Q: What are the starting sequences, and how does the design sit?

A: The target is a glutaredoxin from a Cytophagales bacterium, possibly just one domain: MKFHPNELFFIYDASSTYSRQTLAYAYTFTKHVQAHEVQKDPFTTTLWREILNRLNCSAKDLLNRAHKDYQGVIAGGSYDEEAWLHILTHNAHLIRYPIAIFGKKAVLCKSPTDIQKLRPAKPKVETQWA

The starting design is an 84-residue minibinder: NDERDEEFNERMERAILELLQDILRALDGGDVSEDELRHQATILASVYAYVRRQGDVPPSLIRLILEVLRKVVRSLRRAAASSQ

All structures and outcomes here come from computation, not from experimental measurement. The binder's first helix lays Phe8, Arg11, Met12 and Ala15 against target Tyr27, and Leu19 against target Gln21 and Ala24. Its Glu18 and Asp22 form salt bridges with target Arg20. On the second helix, Ile43 and Ser46 meet target Tyr25, while Val47 and Tyr50 meet target Thr28.

Q: What do the binder mutations p.Ala15Leu and p.Tyr50Val do?

A: Predicted affinity is lower. Ala15 fits against target Ala24 and Tyr27, and Tyr50 against target Thr28, but the variant has no reliable docked position. Leucine may crowd a tight spot, or valine may fall short.

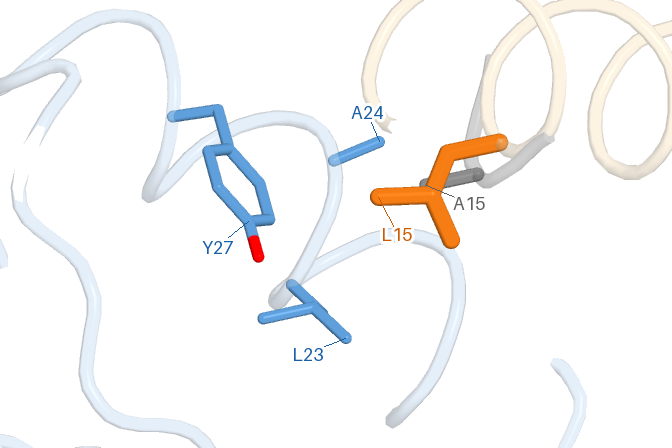
The p.Ala15Leu site beside target Leu23, Ala24 and Tyr27, with the old side chain gray, the new one orange and target residues blue. Here and below, any dashes link polar atoms that lie close in one sampled model; only those that persist from model to model count as bonds in the text.

Q: And p.Phe8Trp, p.Glu18Tyr and p.Ser46Tyr together?

A: Computed binding goes down, and the placement is uncertain. Three large aromatics replace residues contacting target Tyr27, Lys31, Arg20 and Tyr25. Added bulk or the loss of Glu18's salt bridge could be responsible.

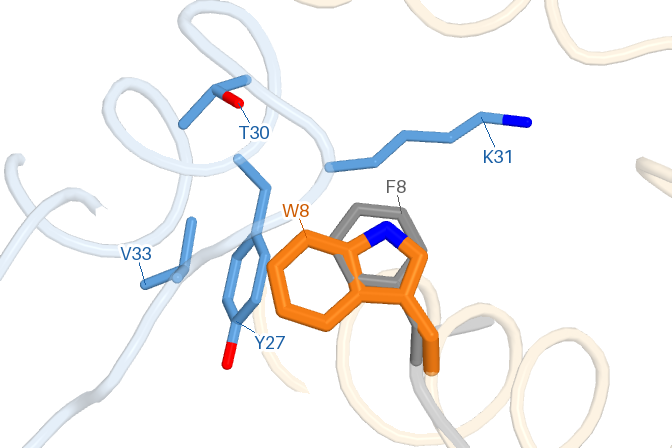
The p.Phe8Trp site near target Tyr27 and Lys31, with the variant laid onto the earlier design's pose.

Q: How about p.Met12Gln with p.Asp35Gly?

A: The score is about level, so the baseline stays. Gln12 rests on target Tyr27 as methionine does, and neither residue at 35 keeps hold of the target. Binder Phe8 loses its contacts with target Tyr27 and Lys31 at no evident net cost.

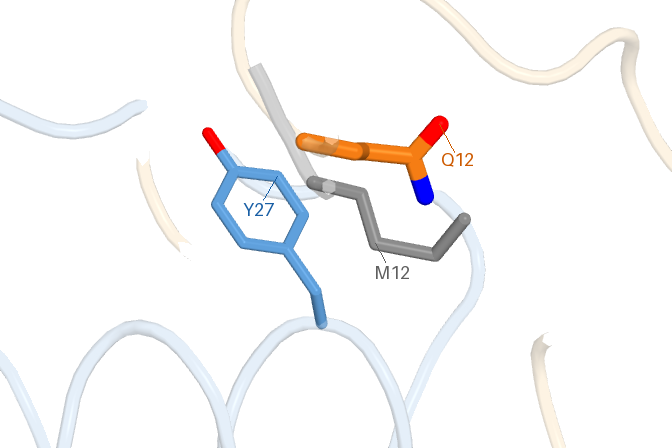
The p.Met12Gln site beside target Tyr27.

Q: What follows from p.Ile23Ser and p.Ile43Leu?

A: This variant is less likely to bind, by the model. Ile23 only grazes target Gln21, while Ile43 sits against target Tyr25 and Pro112. With no dependable pose, the cause is open: serine might weaken the binder's core, or leucine's shape might fit poorly.

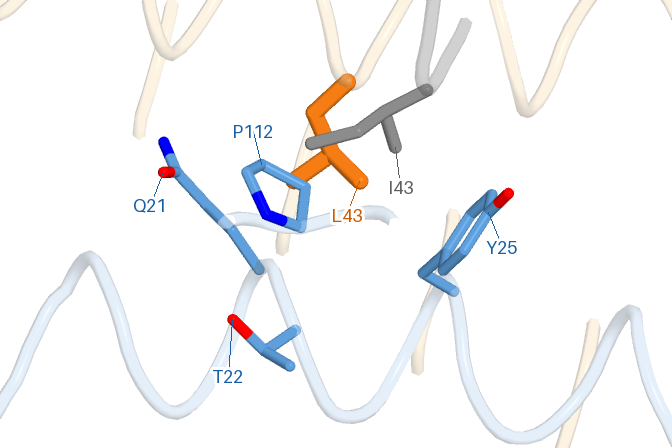
The p.Ile43Leu site near target Gln21, Tyr25 and Pro112.

Q: What about p.Asp22Glu, p.His39Trp and p.Val47Ile?

A: The trio is inferior by the score and cannot be placed with confidence. Each mutation enlarges a side chain: Asp22 at target Thr17 and Arg20, His39 near target Pro112, and Val47 on target Thr28. Crowding is plausible.

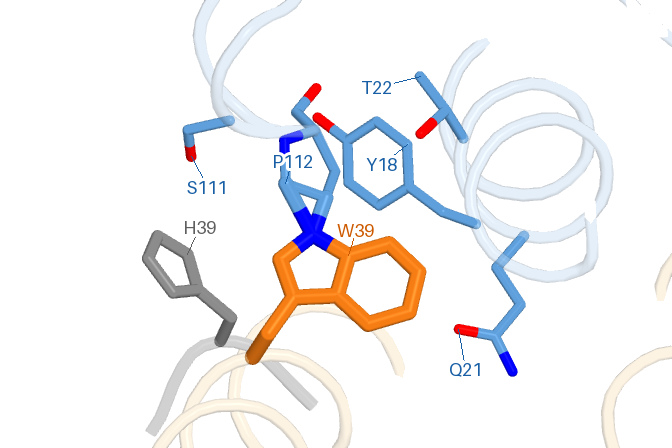
The p.His39Trp site near target Tyr18, Ser111 and Pro112.

Q: How do p.Phe8Ser and p.Ile23Val fare?

A: Predicted affinity is much higher, and this becomes the baseline. Ser8 only brushes target Tyr27, Lys31 and His32, and Val23 remains marginal at target Gln21. Elsewhere, binder Tyr50 gains target Tyr27, and binder Asp56 forms a salt bridge with target Lys31. Removing the ring may let the helices settle differently, though neither mutation is tested alone.

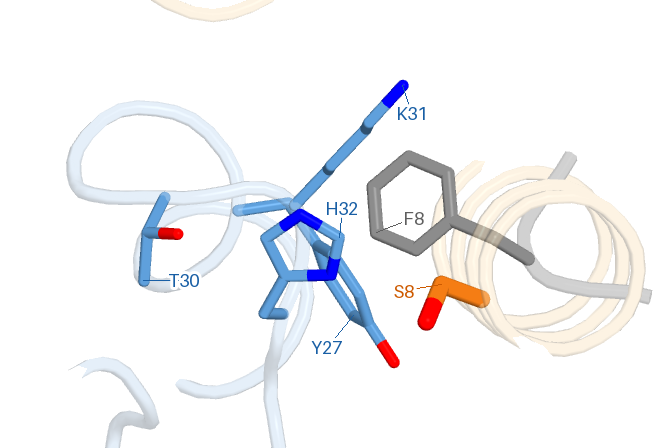
The p.Phe8Ser site near target Tyr27, Lys31 and His32.

Q: What happens with p.Arg11Lys, p.Ile43Val and p.Ser46Ala?

A: Computed binding goes up, and all three carry forward. Lys11, like arginine in the baseline, skims target Tyr27. Val43 keeps target Pro112 and trades Gln21 for Tyr25, which Ala46 also contacts, as serine does. Small nonpolar groups may suit that ring, although binder Tyr50 loses target Tyr27.

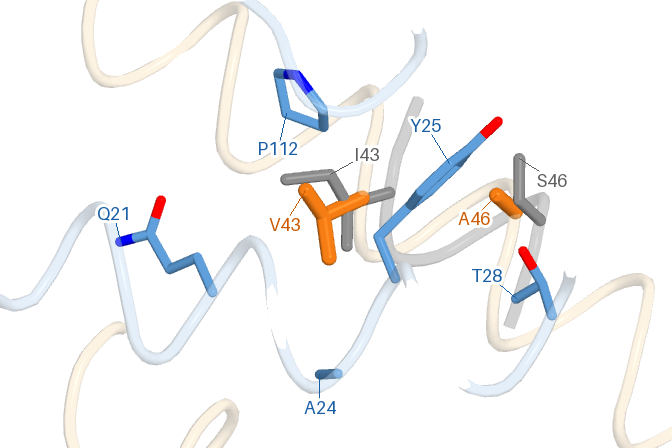
The p.Ile43Val and p.Ser46Ala sites near target Tyr25 and Pro112.

Q: And p.Met12Gln by itself?

A: Predicted affinity is lower. Glutamine stays against target Tyr27 and adds a hydrogen bond to its backbone, while binder Asp22 gains target Thr17. These contacts do not explain the decline; taking an amide out of water may cost more than the bond repays here.

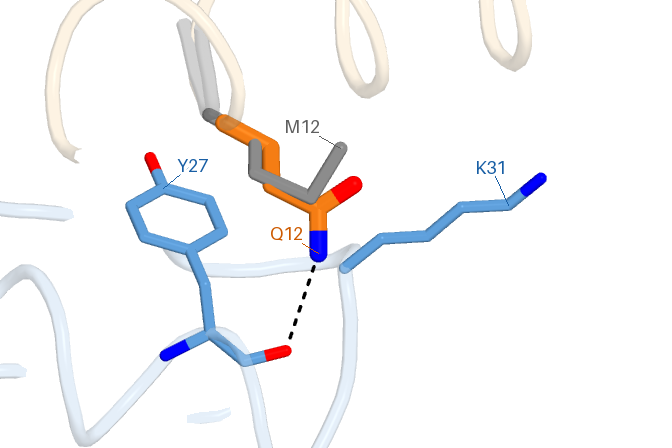
The p.Met12Gln site beside target Tyr27 and Lys31.

Q: What comes of p.Lys11Asn with p.Asp22Glu?

A: By the model, the pair is far less likely to bind, and no trustworthy pose emerges. Lys11 hardly reaches target Tyr27, whereas Asp22 pairs with target Arg20. Glutamate keeps the charge but may misplace it, and asparagine may weaken the helix.

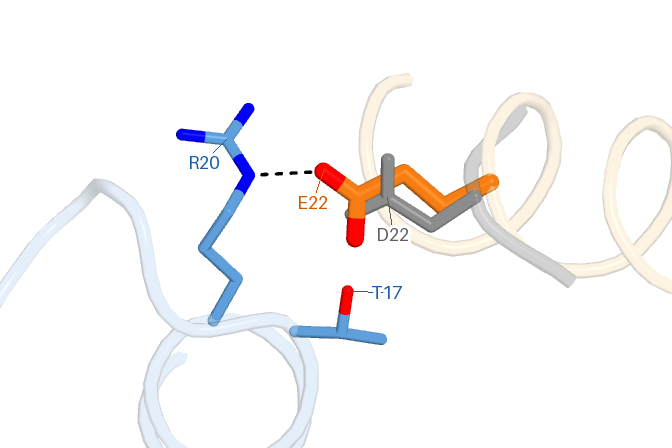
The p.Asp22Glu site beside target Thr17 and Arg20.

Q: How about p.Arg4Gly, p.Ala15Leu and p.Glu36Lys?

A: Computed binding goes down sharply, with the docking unresolved. Glycine removes Arg4's salt bridge to target Glu7, and leucine adds bulk where Ala15 meets target Leu23 and Tyr27. The charge at 36, near target Thr17, also reverses. Any of these could contribute.

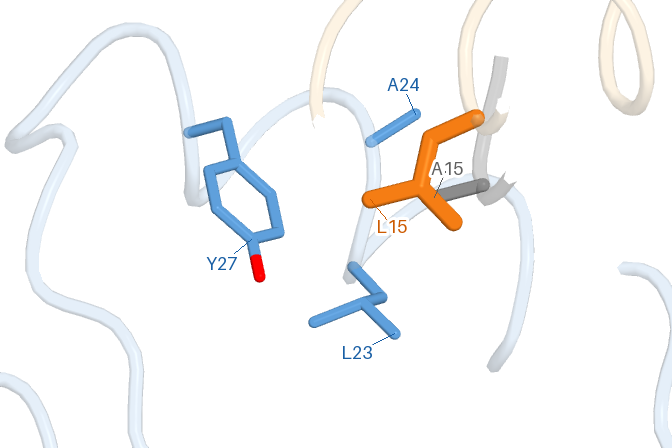
The p.Ala15Leu site beside target Leu23, Ala24 and Tyr27.

Q: What does p.Asp5Gln do?

A: It is inferior by the score. A faint contact with target His32 gives way to one with target Lys31, which binder Met12 now also meets. Such small shifts offer no clear explanation.

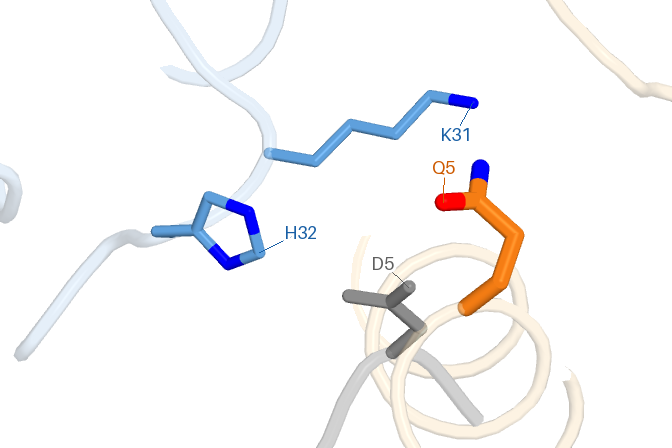
The p.Asp5Gln site near target Lys31 and His32.

Q: And p.Ser8Gly with p.Asp22Ser?

A: Predicted affinity is far lower. In this baseline, Ser8 lies against target Lys31 and hydrogen-bonds to target His32; glycine makes only glancing contacts. Ser22 swaps the salt bridge with target Arg20 for a hydrogen bond to target Gln21. Binder Asp5 and Asn9 pick up target His32 and Lys31 respectively, apparently without making up the loss.

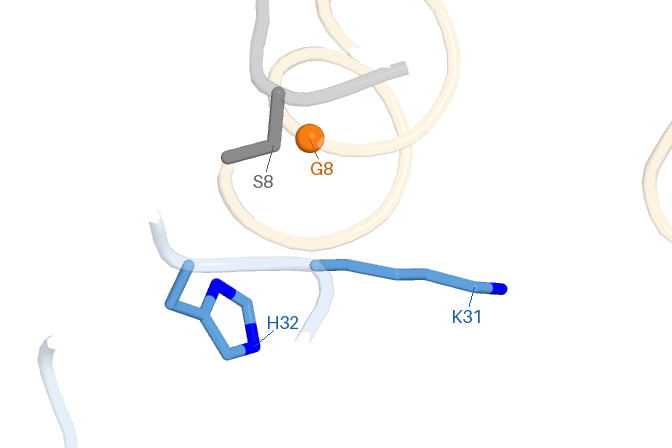
The p.Ser8Gly site beside target Lys31 and His32.

Q: What is the effect of p.Glu18Phe?

A: Computed binding goes down. Glu18 is now only at the fringe of target Arg20, and phenylalanine finds no lasting contact. The variant may give up a weak charge attraction while leaving a greasy ring exposed.

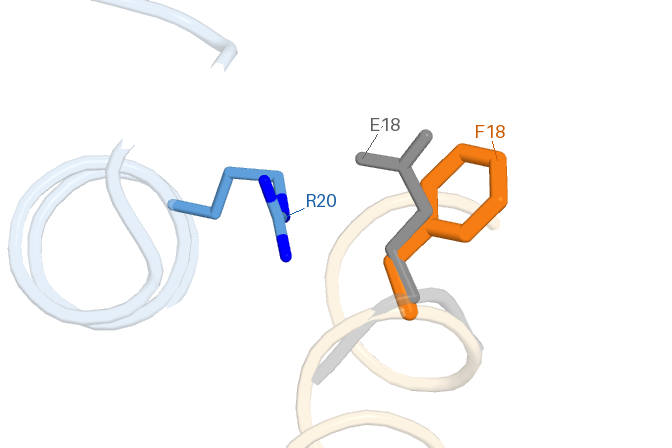
The p.Glu18Phe site near target Arg20.

Q: What about p.Gln40Ser?

A: It is superior by the score and joins the baseline. Glutamine scarcely meets target Gln21, but serine hydrogen-bonds to it, and binder Asp22 gains target Thr17. The shorter side chain seems to put its polar group at a suitable distance.

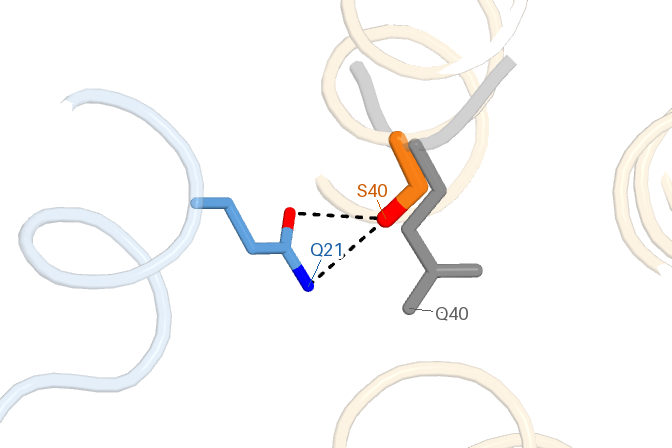
The p.Gln40Ser site beside target Gln21.

Q: How do p.Leu19Gly and p.Arg25Lys turn out?

A: The model makes binding much less likely. Leu19 covers target Gln21 and Ala24, whereas glycine just skims Gln21. Lys25 no longer holds a positive charge close to target Arg20, but any relief is probably outweighed by lost packing and a more flexible helix.

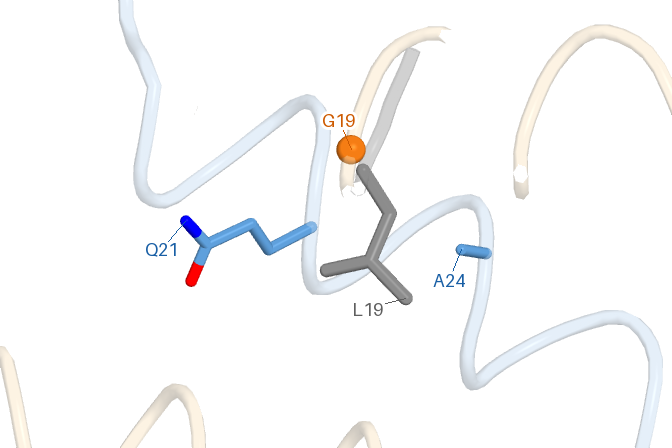
The p.Leu19Gly site beside target Gln21 and Ala24.

Q: And p.Glu10Arg with p.His39Val?

A: Predicted affinity is higher, so both are kept. Position 10 has no stable target contact either way. Val39 retains histidine's contacts with target Tyr18 and Pro112 but drops Gln21, while binder Lys11 and Thr42 lose target Tyr27 and Pro112 respectively. Valine may suit this nonpolar patch, though a charge effect from Arg10 is also possible.

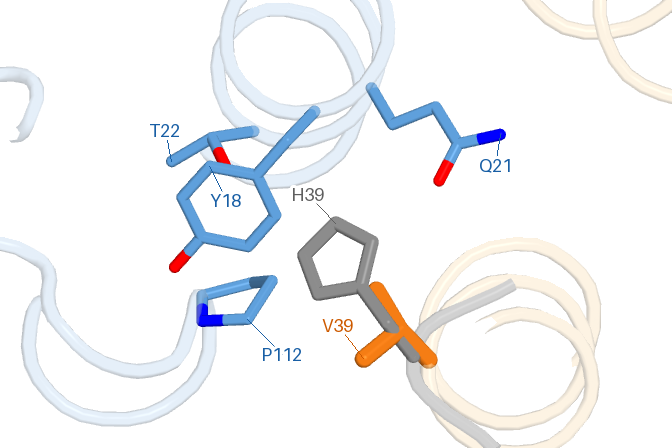
The p.His39Val site near target Tyr18, Gln21 and Pro112.

Q: What happens with p.Arg4Trp and p.Asp22Glu?

A: Computed binding goes down. Trp4 still lies against target Glu7 and His32 but cannot form the salt bridge to Glu7. Glu22 hydrogen-bonds to target Thr17 instead of pairing with target Arg20, and binder Ala15 loses target Ala24. The two missing salt bridges are a likely cause.

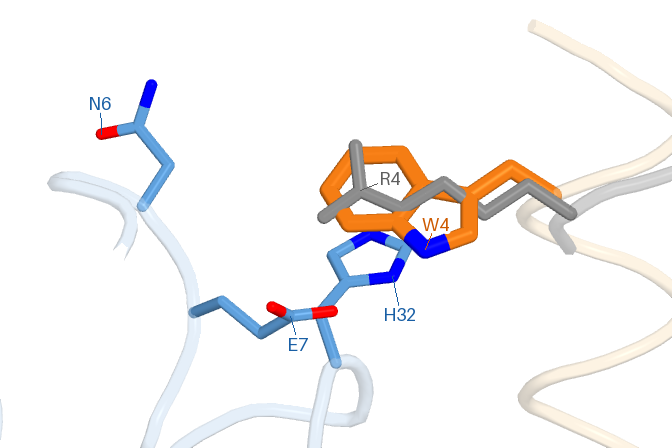
The p.Arg4Trp site beside target Glu7 and His32.

Q: What does p.Asp5Ser change?

A: Predicted affinity is essentially unchanged, and the baseline stands. Serine gives up aspartate's faint contacts with target Lys31 and His32, which suggests they contribute little.

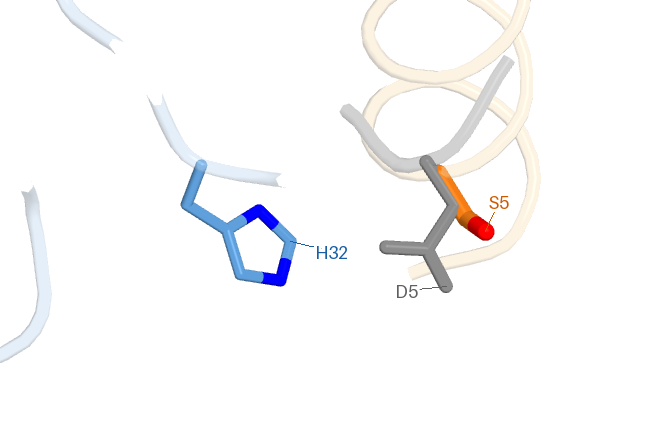
The p.Asp5Ser site near target His32.

Q: And p.Met12Gln with p.Glu18Ile?

A: The score is about the same, so neither is adopted. Gln12 preserves the contact with target Tyr27, and Ile18 leans on target Arg20 more fully than glutamate does. That might offset a cost at 12, but the effects are not separated.

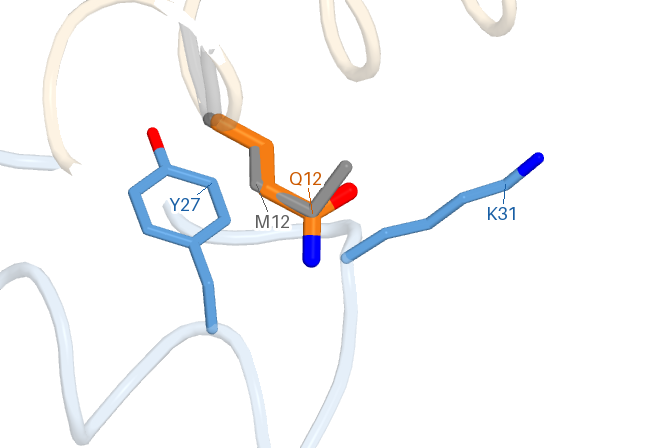
The p.Met12Gln site beside target Tyr27 and Lys31.

Q: Which design is best overall?

A: The baseline carrying p.Phe8Ser, p.Glu10Arg, p.Arg11Lys, p.Ile23Val, p.His39Val, p.Gln40Ser, p.Ile43Val and p.Ser46Ala is far superior to the start by the score, with a confidently predicted interface.

Its sequence is: NDERDEESNRKMERAILELLQDVLRALDGGDVSEDELRVSATVLAAVYAYVRRQGDVPPSLIRLILEVLRKVVRSLRRAAASSQ

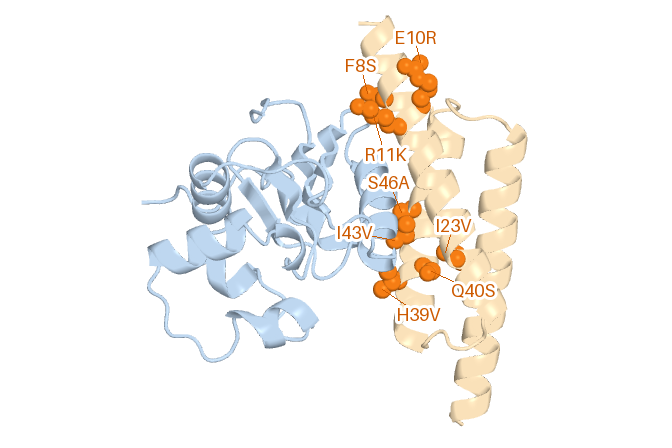
The final complex, with the target pale blue, the binder pale orange and side chains that differ from the start as orange spheres.

Q: What does this target want from a binder?

A: The predictions favor compact side chains along the middle of the interface. On the first helix, that means small, polar Ser8 at target Lys31 and Ala15 against target Leu23, Ala24 and Tyr27. Larger nonpolar residues flank the alanine: Met12 on target Tyr27, and Leu19 on target Gln21 and Ala24.

On the second helix, they favor small nonpolar Val39, Val43 and Ala46 over target Tyr18, Pro112 and Tyr25, with Tyr50 on target Thr28. Ser40, which hydrogen-bonds to target Gln21, is the only gain traced to a single mutation. Around these contacts, binder Arg4, Asp22 and Asp56 supply opposite charges to target Glu7, Arg20 and Lys31 respectively.

The predictions disfavor extra bulk at 15, aromatics at 18, glycine at 8 or 19, and replacing Arg4 or Asp22, even with glutamate at 22. Most of those warnings come from combined mutations, so the blame on any one position remains an inference.